How do you cover a patch of greasy side chains when carboxylates sit right beside it? That is the problem posed by this site on an iron-sulfur cluster biosynthesis protein from Actinospicaceae. A helix and neighbouring strands present leucines, isoleucines and a phenylalanine alongside aspartates and glutamates, and a binder has to suit both kinds of surface. The binder here is a 118-residue nanobody. Nothing below comes from measurement; every structure and every effect is predicted.

Target sequence: MLALTDTAVGVIHDLTTQPGLPDGTGLRIAPQAGDNGVGPAFALSLSQAPQAADEVIETADTRVYLEPGVAQQLDDKVLDAHIDEQGEIAFLISQQQPPHTPWQGE

Starting nanobody: QVQLVESGGGLVQPGGSLRLSCAASGFTVSDYLMIWVRQAPGKGPEWIAYITSSGSTYRDDSTKGRFTISRDNAKNTLYLQMTSLKPEDTALYYCARPDPYGFRFDYRGPGTQVTVSS

Numbering runs sequentially along each chain, without an antibody numbering scheme. In the starting model, the binder's Phe103, in CDR3, nestles among target Leu15, Leu27, Leu44, Ser45, Leu46 and Phe91, and makes a backbone-to-backbone hydrogen bond with Ile89. Binder Ile35, Trp47, Tyr50 and Phe105 gather around target Ile83. Each candidate is built from the current lead and compared with it, beginning with this design, and all swaps are in the binder.

The first candidate changes Leu33 to Asn in CDR1, where the leucine rests against target Ile89. Under this swap, interaction with the target is predicted to be strongly disfavoured. No reliable bound arrangement emerges, so there are no new contacts to read. A polar amide is probably a poor substitute for leucine's hydrocarbon.

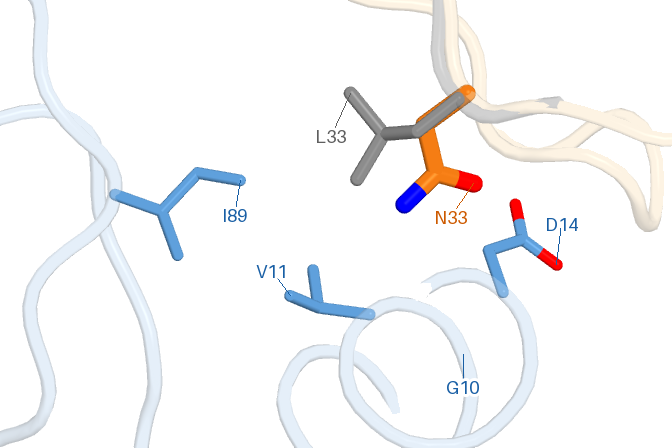
Leu33 to Asn laid onto the earlier pose near target Val11, Asp14 and Ile89, with the old side chain gray, the new one orange and target residues blue. These views use one predicted model apiece and draw its polar contacts as dashes; the description keeps to bonds found in a majority of the models.

Next come two swaps together, Asp31 to Gly in CDR1 and Arg104 to Phe in CDR3. The aspartate touches target Pro19, while the arginine lies along target Glu88 and forms a salt bridge with it. Introduce both and what you get is a steep decline in predicted binding. The model cannot place the nanobody with confidence. Removing a positive charge beside a glutamate is a plausible cause, though the glycine may contribute too.

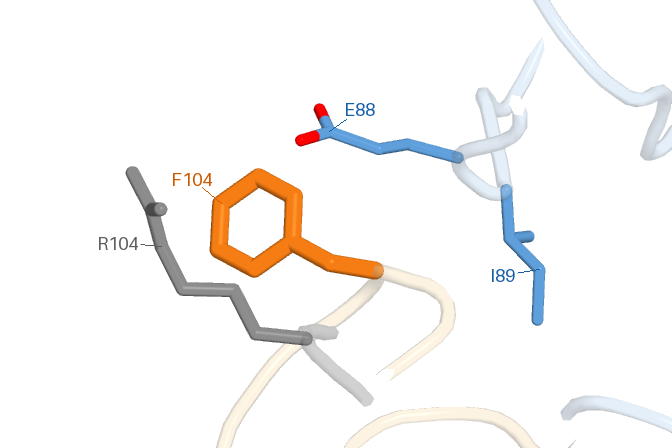
Arg104 to Phe, with target Glu88 and Ile89.

Leu33 to Phe puts an aromatic ring in place of the leucine that meets target Ile89. The computed effect on binding is severely detrimental, and the pose is uncertain. Since both asparagine and phenylalanine fare badly, the position seems to need leucine's size and shape as well as its hydrophobicity.

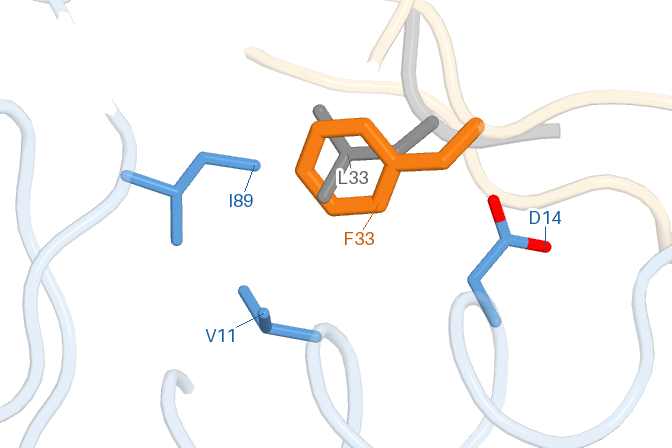
Leu33 to Phe, with target Val11, Asp14 and Ile89.

Another candidate pairs Asp31 to Lys, beside target Pro19, with Thr52 to Met in CDR2, where the threonine only grazes Gly10 and Asp14 on the target helix. Predicted affinity is higher, and this becomes the current lead. Met52 settles against target Thr7 and Gly10, while Lys31 hardly reaches Pro19. Glycine leaves open space on a helix face, which a long, flexible methionine may fill. The charge reversal could also suit this acidic target, so neither swap gets sole credit.

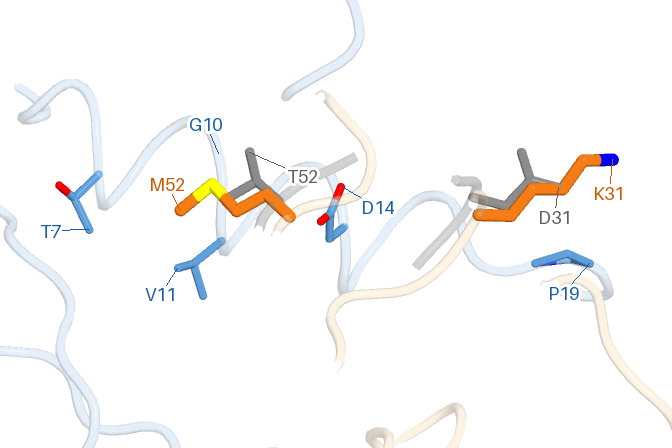
Thr52 to Met and Asp31 to Lys, with target Thr7, Gly10, Val11, Asp14 and Pro19.

Tyr50 to Val and Pro98 to Val alter a CDR2 contact with target Ile83 and a CDR3 contact with target Leu15, respectively. The sequence containing them is expected to bind much more loosely, and it yields no trustworthy complex. Valine has neither tyrosine's reach nor proline's hold on the backbone, and either loss could matter.

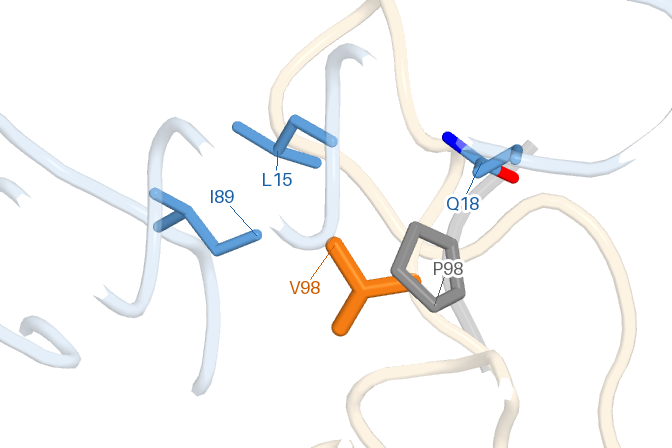
Pro98 to Val laid onto the earlier pose, with target Leu15, Gln18 and Ile89.

Ile35 to Asn changes another of the side chains surrounding target Ile83. With this variant, the modelled interaction is heavily disfavoured. Asn35 only brushes target Ile83 and Gly87, and binder Leu33 loses the contact it has with target Asp14 in the current lead. The likely problem is a polar group loosening a nonpolar cluster.

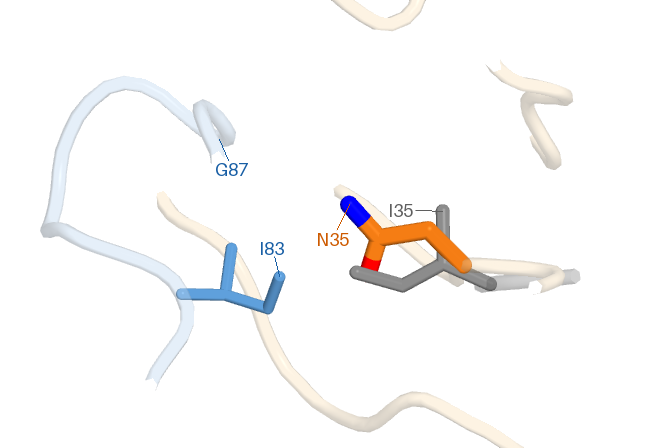
Ile35 to Asn, with target Ile83 and Gly87.

Now take Arg104 to Trp, replacing the salt-bridge partner of target Glu88. Make that swap alone and you get a large drop in predicted binding, with no dependable pose. A rigid, neutral indole presumably suits this acidic neighbour much less than a flexible, positively charged chain does.

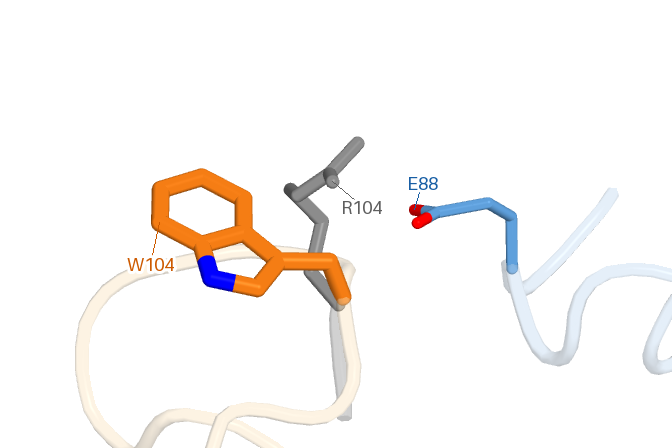
Arg104 to Trp, with target Glu88.

Ser53 to Thr modifies a CDR2 residue that hydrogen-bonds to target Asp14 through both its backbone and its side chain. The predicted effect on binding is favourable, so Thr53 joins Lys31 and Met52 in the current lead. Both hydrogen bonds survive, and the threonine also presses against Asp14. Its extra methyl group appears to add contact without disturbing the hydroxyl's job.

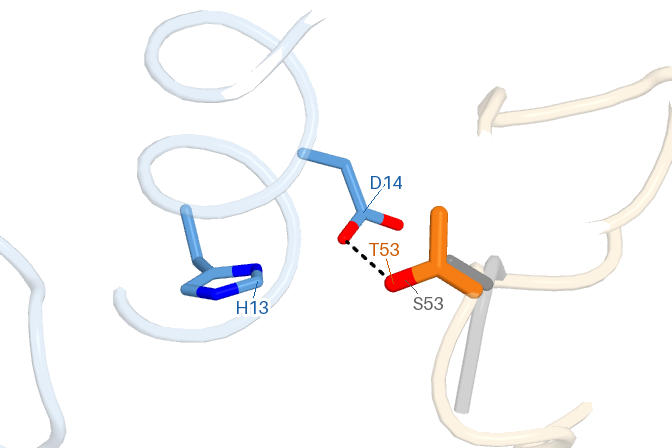
Ser53 to Thr, with target His13 and Asp14.

The next candidate combines Tyr50 to Thr with Phe105 to Tyr. Both original rings touch target Ile83. In the current lead, Phe105 also contacts target Glu88 and Ile89, and its backbone hydrogen-bonds to Glu88. Computed affinity is far lower, and the binder finds no convincing placement. Shortening residue 50 could uncover Ile83, while a hydroxyl at 105 could be costly to bury, but the two effects cannot be separated.

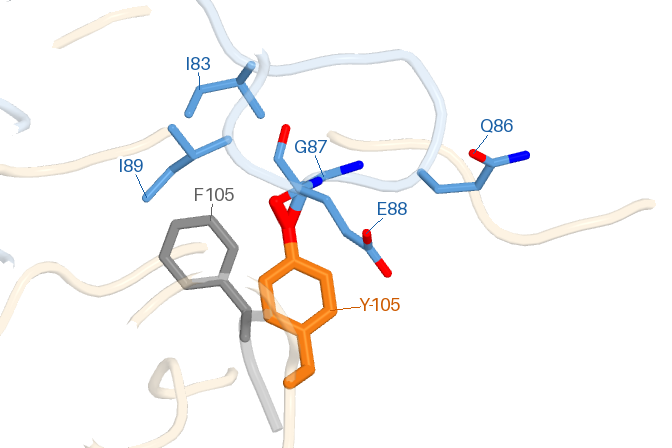
Phe105 to Tyr, with target Ile83, Gly87, Glu88 and Ile89.

Phe105 to Asn exchanges that same ring, lying against target Ile83, Glu88 and Ile89, for a small amide. This sequence is predicted to bind more loosely. Asn105 keeps the backbone hydrogen bond to Glu88 and adds a bond to the backbone of target Gly87, but the ring's packing is gone. Elsewhere, binder Pro98 shifts from target Leu15 to Ile89, binder Trp47 and Pro100 pick up target Glu85 and Gln18, and binder Ile35 and Phe103 let go of target Ile83 and Ser45, respectively. The new contacts apparently repay only part of the lost hydrophobic cover.

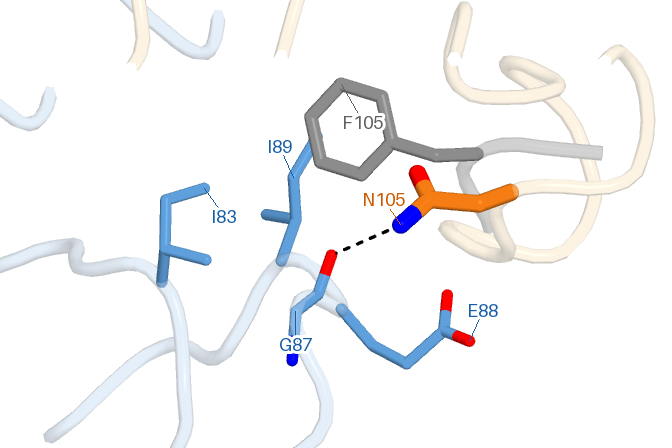
Phe105 to Asn, with target Ile83, Gly87, Glu88 and Ile89.

Met52 to Arg arrives together with Pro98 to Ala. The methionine by now spans target Thr7, Gly10 and Val11, and the proline sits against target Leu15. Under these swaps, interaction is expected to be strongly disfavoured, and the bound geometry is unresolved. A charge on that uncharged stretch of helix might be responsible, as might a more flexible CDR3.

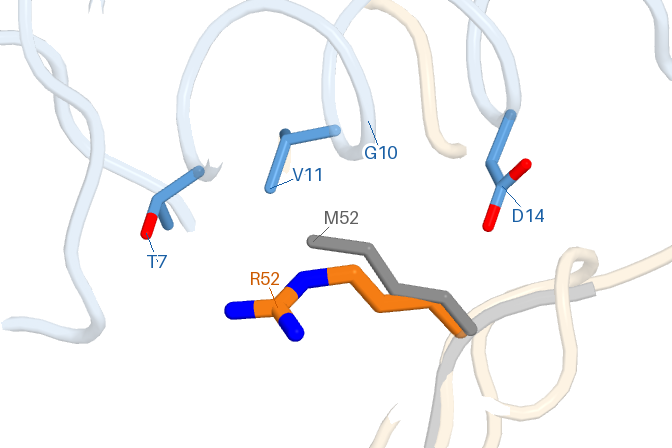
Met52 to Arg laid onto the earlier pose, with target Thr7, Gly10, Val11 and Asp14.

Arg104 to Pro and Phe105 to Tyr change adjacent residues that together cover target Ile83, Glu88 and Ile89. Put them in and modelled binding falls sharply, leaving no credible complex to inspect. Proline removes both a charge and a backbone NH, which could upset the loop next to the target strand. Tyr105 again has a companion swap, so its own effect remains unknown.

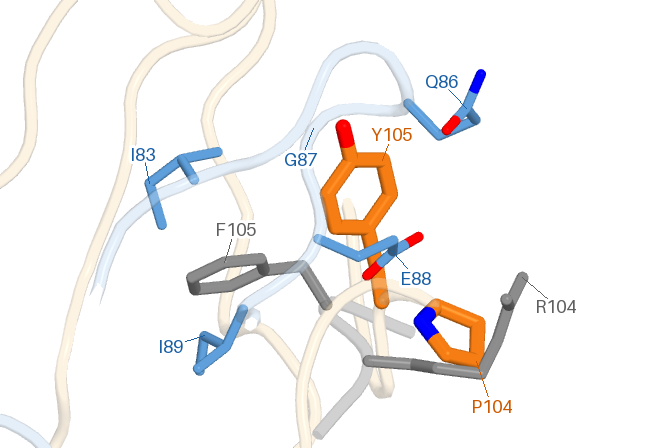
Arg104 to Pro and Phe105 to Tyr laid onto the earlier pose, with target Ile83, Glu88 and Ile89.

Arg104 to Lys offers target Glu88 a different cation in place of its salt-bridge partner. The effect on predicted binding is about neutral, and the current lead keeps arginine. Lys104 still lies against Glu88, but without the salt bridge. Set beside the tryptophan result, this suggests that a flexible, positive side chain matters more than that particular bridge.

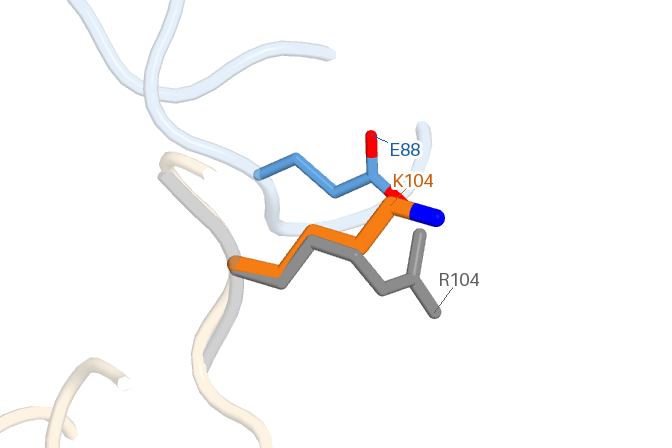
Arg104 to Lys, with target Glu88.

Phe105 to Lys places a cation where the ring meets target Ile83, Glu88 and Ile89. Expected affinity is far below that of the current lead, and no pose can be trusted. Despite the nearby glutamate, this position faces two isoleucines, where a charge is probably harder to accommodate than even the neutral asparagine.

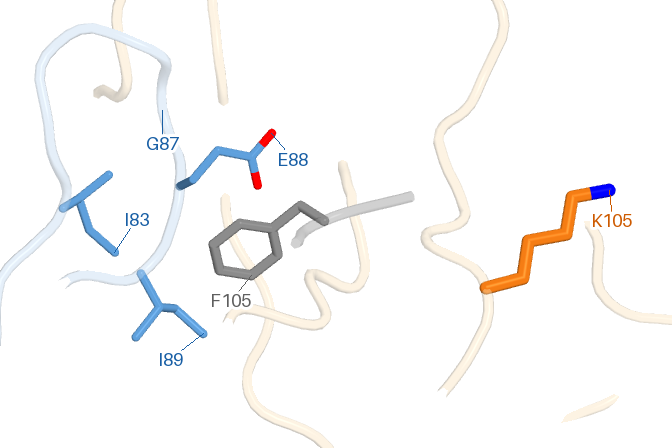
Phe105 to Lys laid onto the earlier pose, with target Ile83, Gly87, Glu88 and Ile89.

Gly102 to Thr adds a side chain to a CDR3 residue that only skims target Leu15. The resulting sequence is predicted to bind more tightly and becomes the current lead. Thr102 itself makes no lasting contact with the target. However, binder Pro98 gains a backbone hydrogen bond to target Gln18 and contact with Ile89, and binder Pro100 also meets Gln18. In exchange, binder Phe103 leaves target Ser45, and binder Phe105 loses both its packing and its backbone bond with target Glu88. The benefit looks indirect, perhaps because a branched residue restricts the loop to a more useful shape than glycine does.

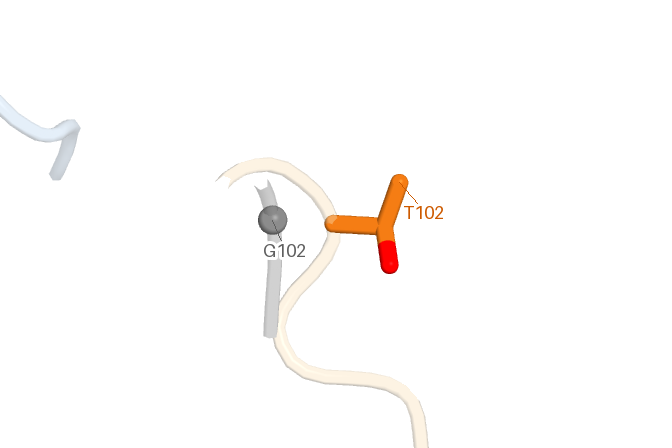
Gly102 to Thr, with no target residue close enough to be drawn.

Lys31 to Arg changes a side chain that, in the current lead, rests on target Pro19. Under this variant, the computed interaction is essentially unaffected, so lysine stays. Arginine makes the same contact, and its guanidinium seems to find nothing extra to do.

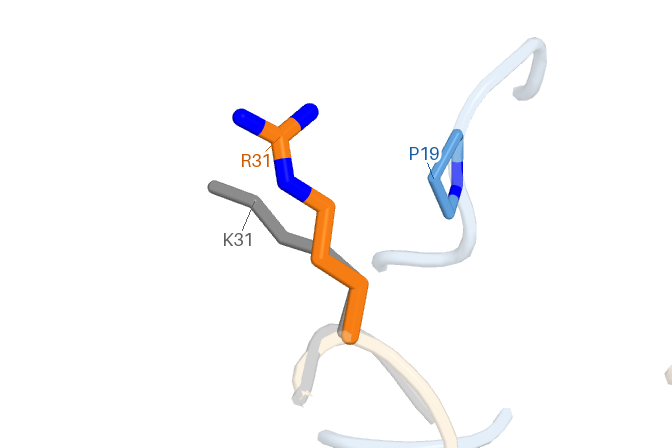
Lys31 to Arg, with target Pro19.

Met52 to Phe brings a ring to the position covering target Thr7, Gly10 and Val11. Introduce it and you get no real shift in predicted binding, so methionine is retained. Phe52 contacts target Gly10, Val11 and Asp14. Binder Phe105 recovers its packing and backbone bond with target Glu88, while binder Phe103 regains target Ser45 but loses its backbone bond with Ile89. These changes may roughly cancel, with either large nonpolar residue able to cover the helix.

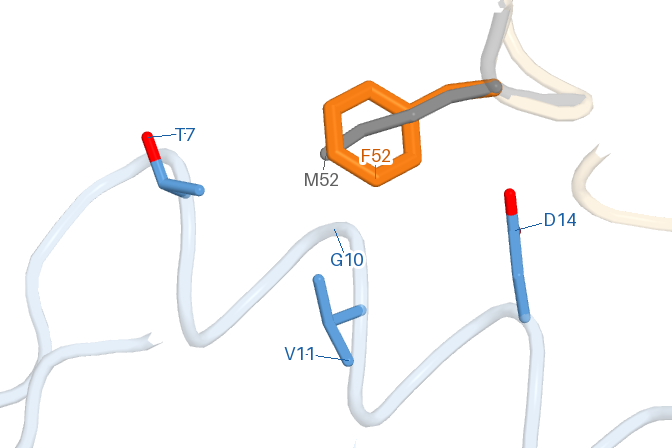
Met52 to Phe, with target Thr7, Gly10, Val11 and Asp14.

Tyr32 to Phe is paired with Pro98 to Gln. The CDR1 tyrosine leans on target Gln18 and Pro19, while the proline touches target Leu15 and Ile89 and bonds to Gln18 through its backbone. The modelled effect on binding is very detrimental, with no well-defined complex. Putting a flexible, polar residue at 98 is the more drastic chemical change, but the missing tyrosine hydroxyl cannot be ruled out as a cause.

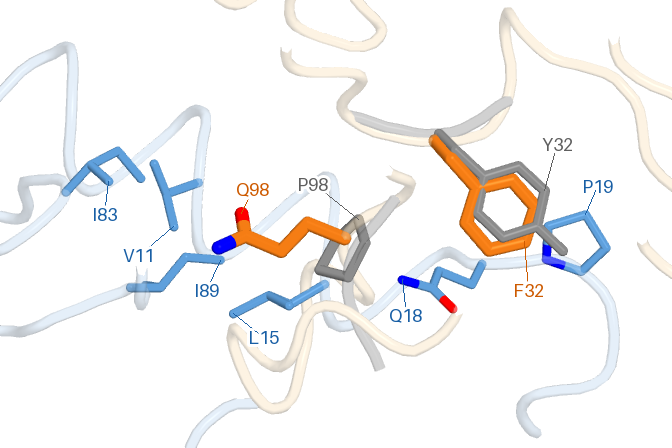
Pro98 to Gln and Tyr32 to Phe laid onto the earlier pose, with target Leu15, Gln18, Pro19 and Ile89.

Leu33 to His comes with Pro98 to Met. The leucine now sits against target Val11 and Asp14, and the proline contacts target Leu15, Gln18 and Ile89. Predicted affinity is much lower, and the model offers no reliable contacts to explain it. The single swaps at 33 suggest that losing leucine could be enough, although replacing the proline may add to the cost.

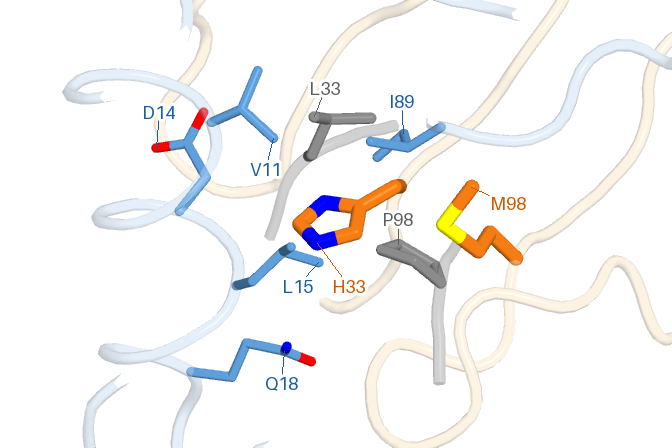
Leu33 to His and Pro98 to Met, with target Val11, Asp14, Leu15, Gln18 and Ile89.

The best design overall carries Asp31 to Lys, Thr52 to Met, Ser53 to Thr and Gly102 to Thr. It is predicted to bind far better than the starting nanobody, and its interface is modelled with confidence.

Final sequence: QVQLVESGGGLVQPGGSLRLSCAASGFTVSKYLMIWVRQAPGKGPEWIAYIMTSGSTYRDDSTKGRFTISRDNAKNTLYLQMTSLKPEDTALYYCARPDPYTFRFDYRGPGTQVTVSS

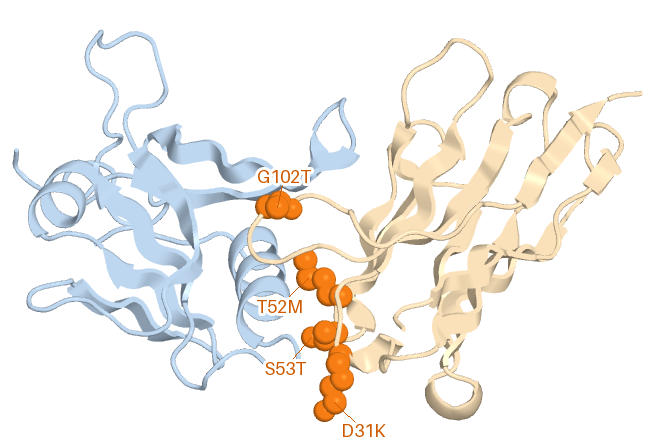
The whole final complex, with the target pale blue, the binder pale orange and the side chains that differ from the start as orange spheres.

What the predictions favour is close nonpolar cover of the target's hydrophobic patch. Binder Phe103 sits among the target's leucines and Phe91, with binder Pro100 and Tyr101 reaching target Leu21 and Leu46, although no swap tests those three positions. Single swaps support Ile35 and Phe105 around target Ile83, alongside binder Trp47 and Tyr50, and they support Leu33 over a polar or aromatic replacement.

Around that core, the models prefer a large nonpolar residue at binder position 52, threonine at 53 for target Asp14, and arginine or lysine at 104 beside target Glu88. Either cation serves at 31, and threonine is favoured over glycine at 102. The things to avoid are polar side chains at 33 and 35, an amide or positive charge at 105, and a bulky aromatic at 104. Keeping Tyr50 and Pro98 is also prudent: every candidate replacing either is predicted to bind far worse, though each carries a second swap that may share the blame.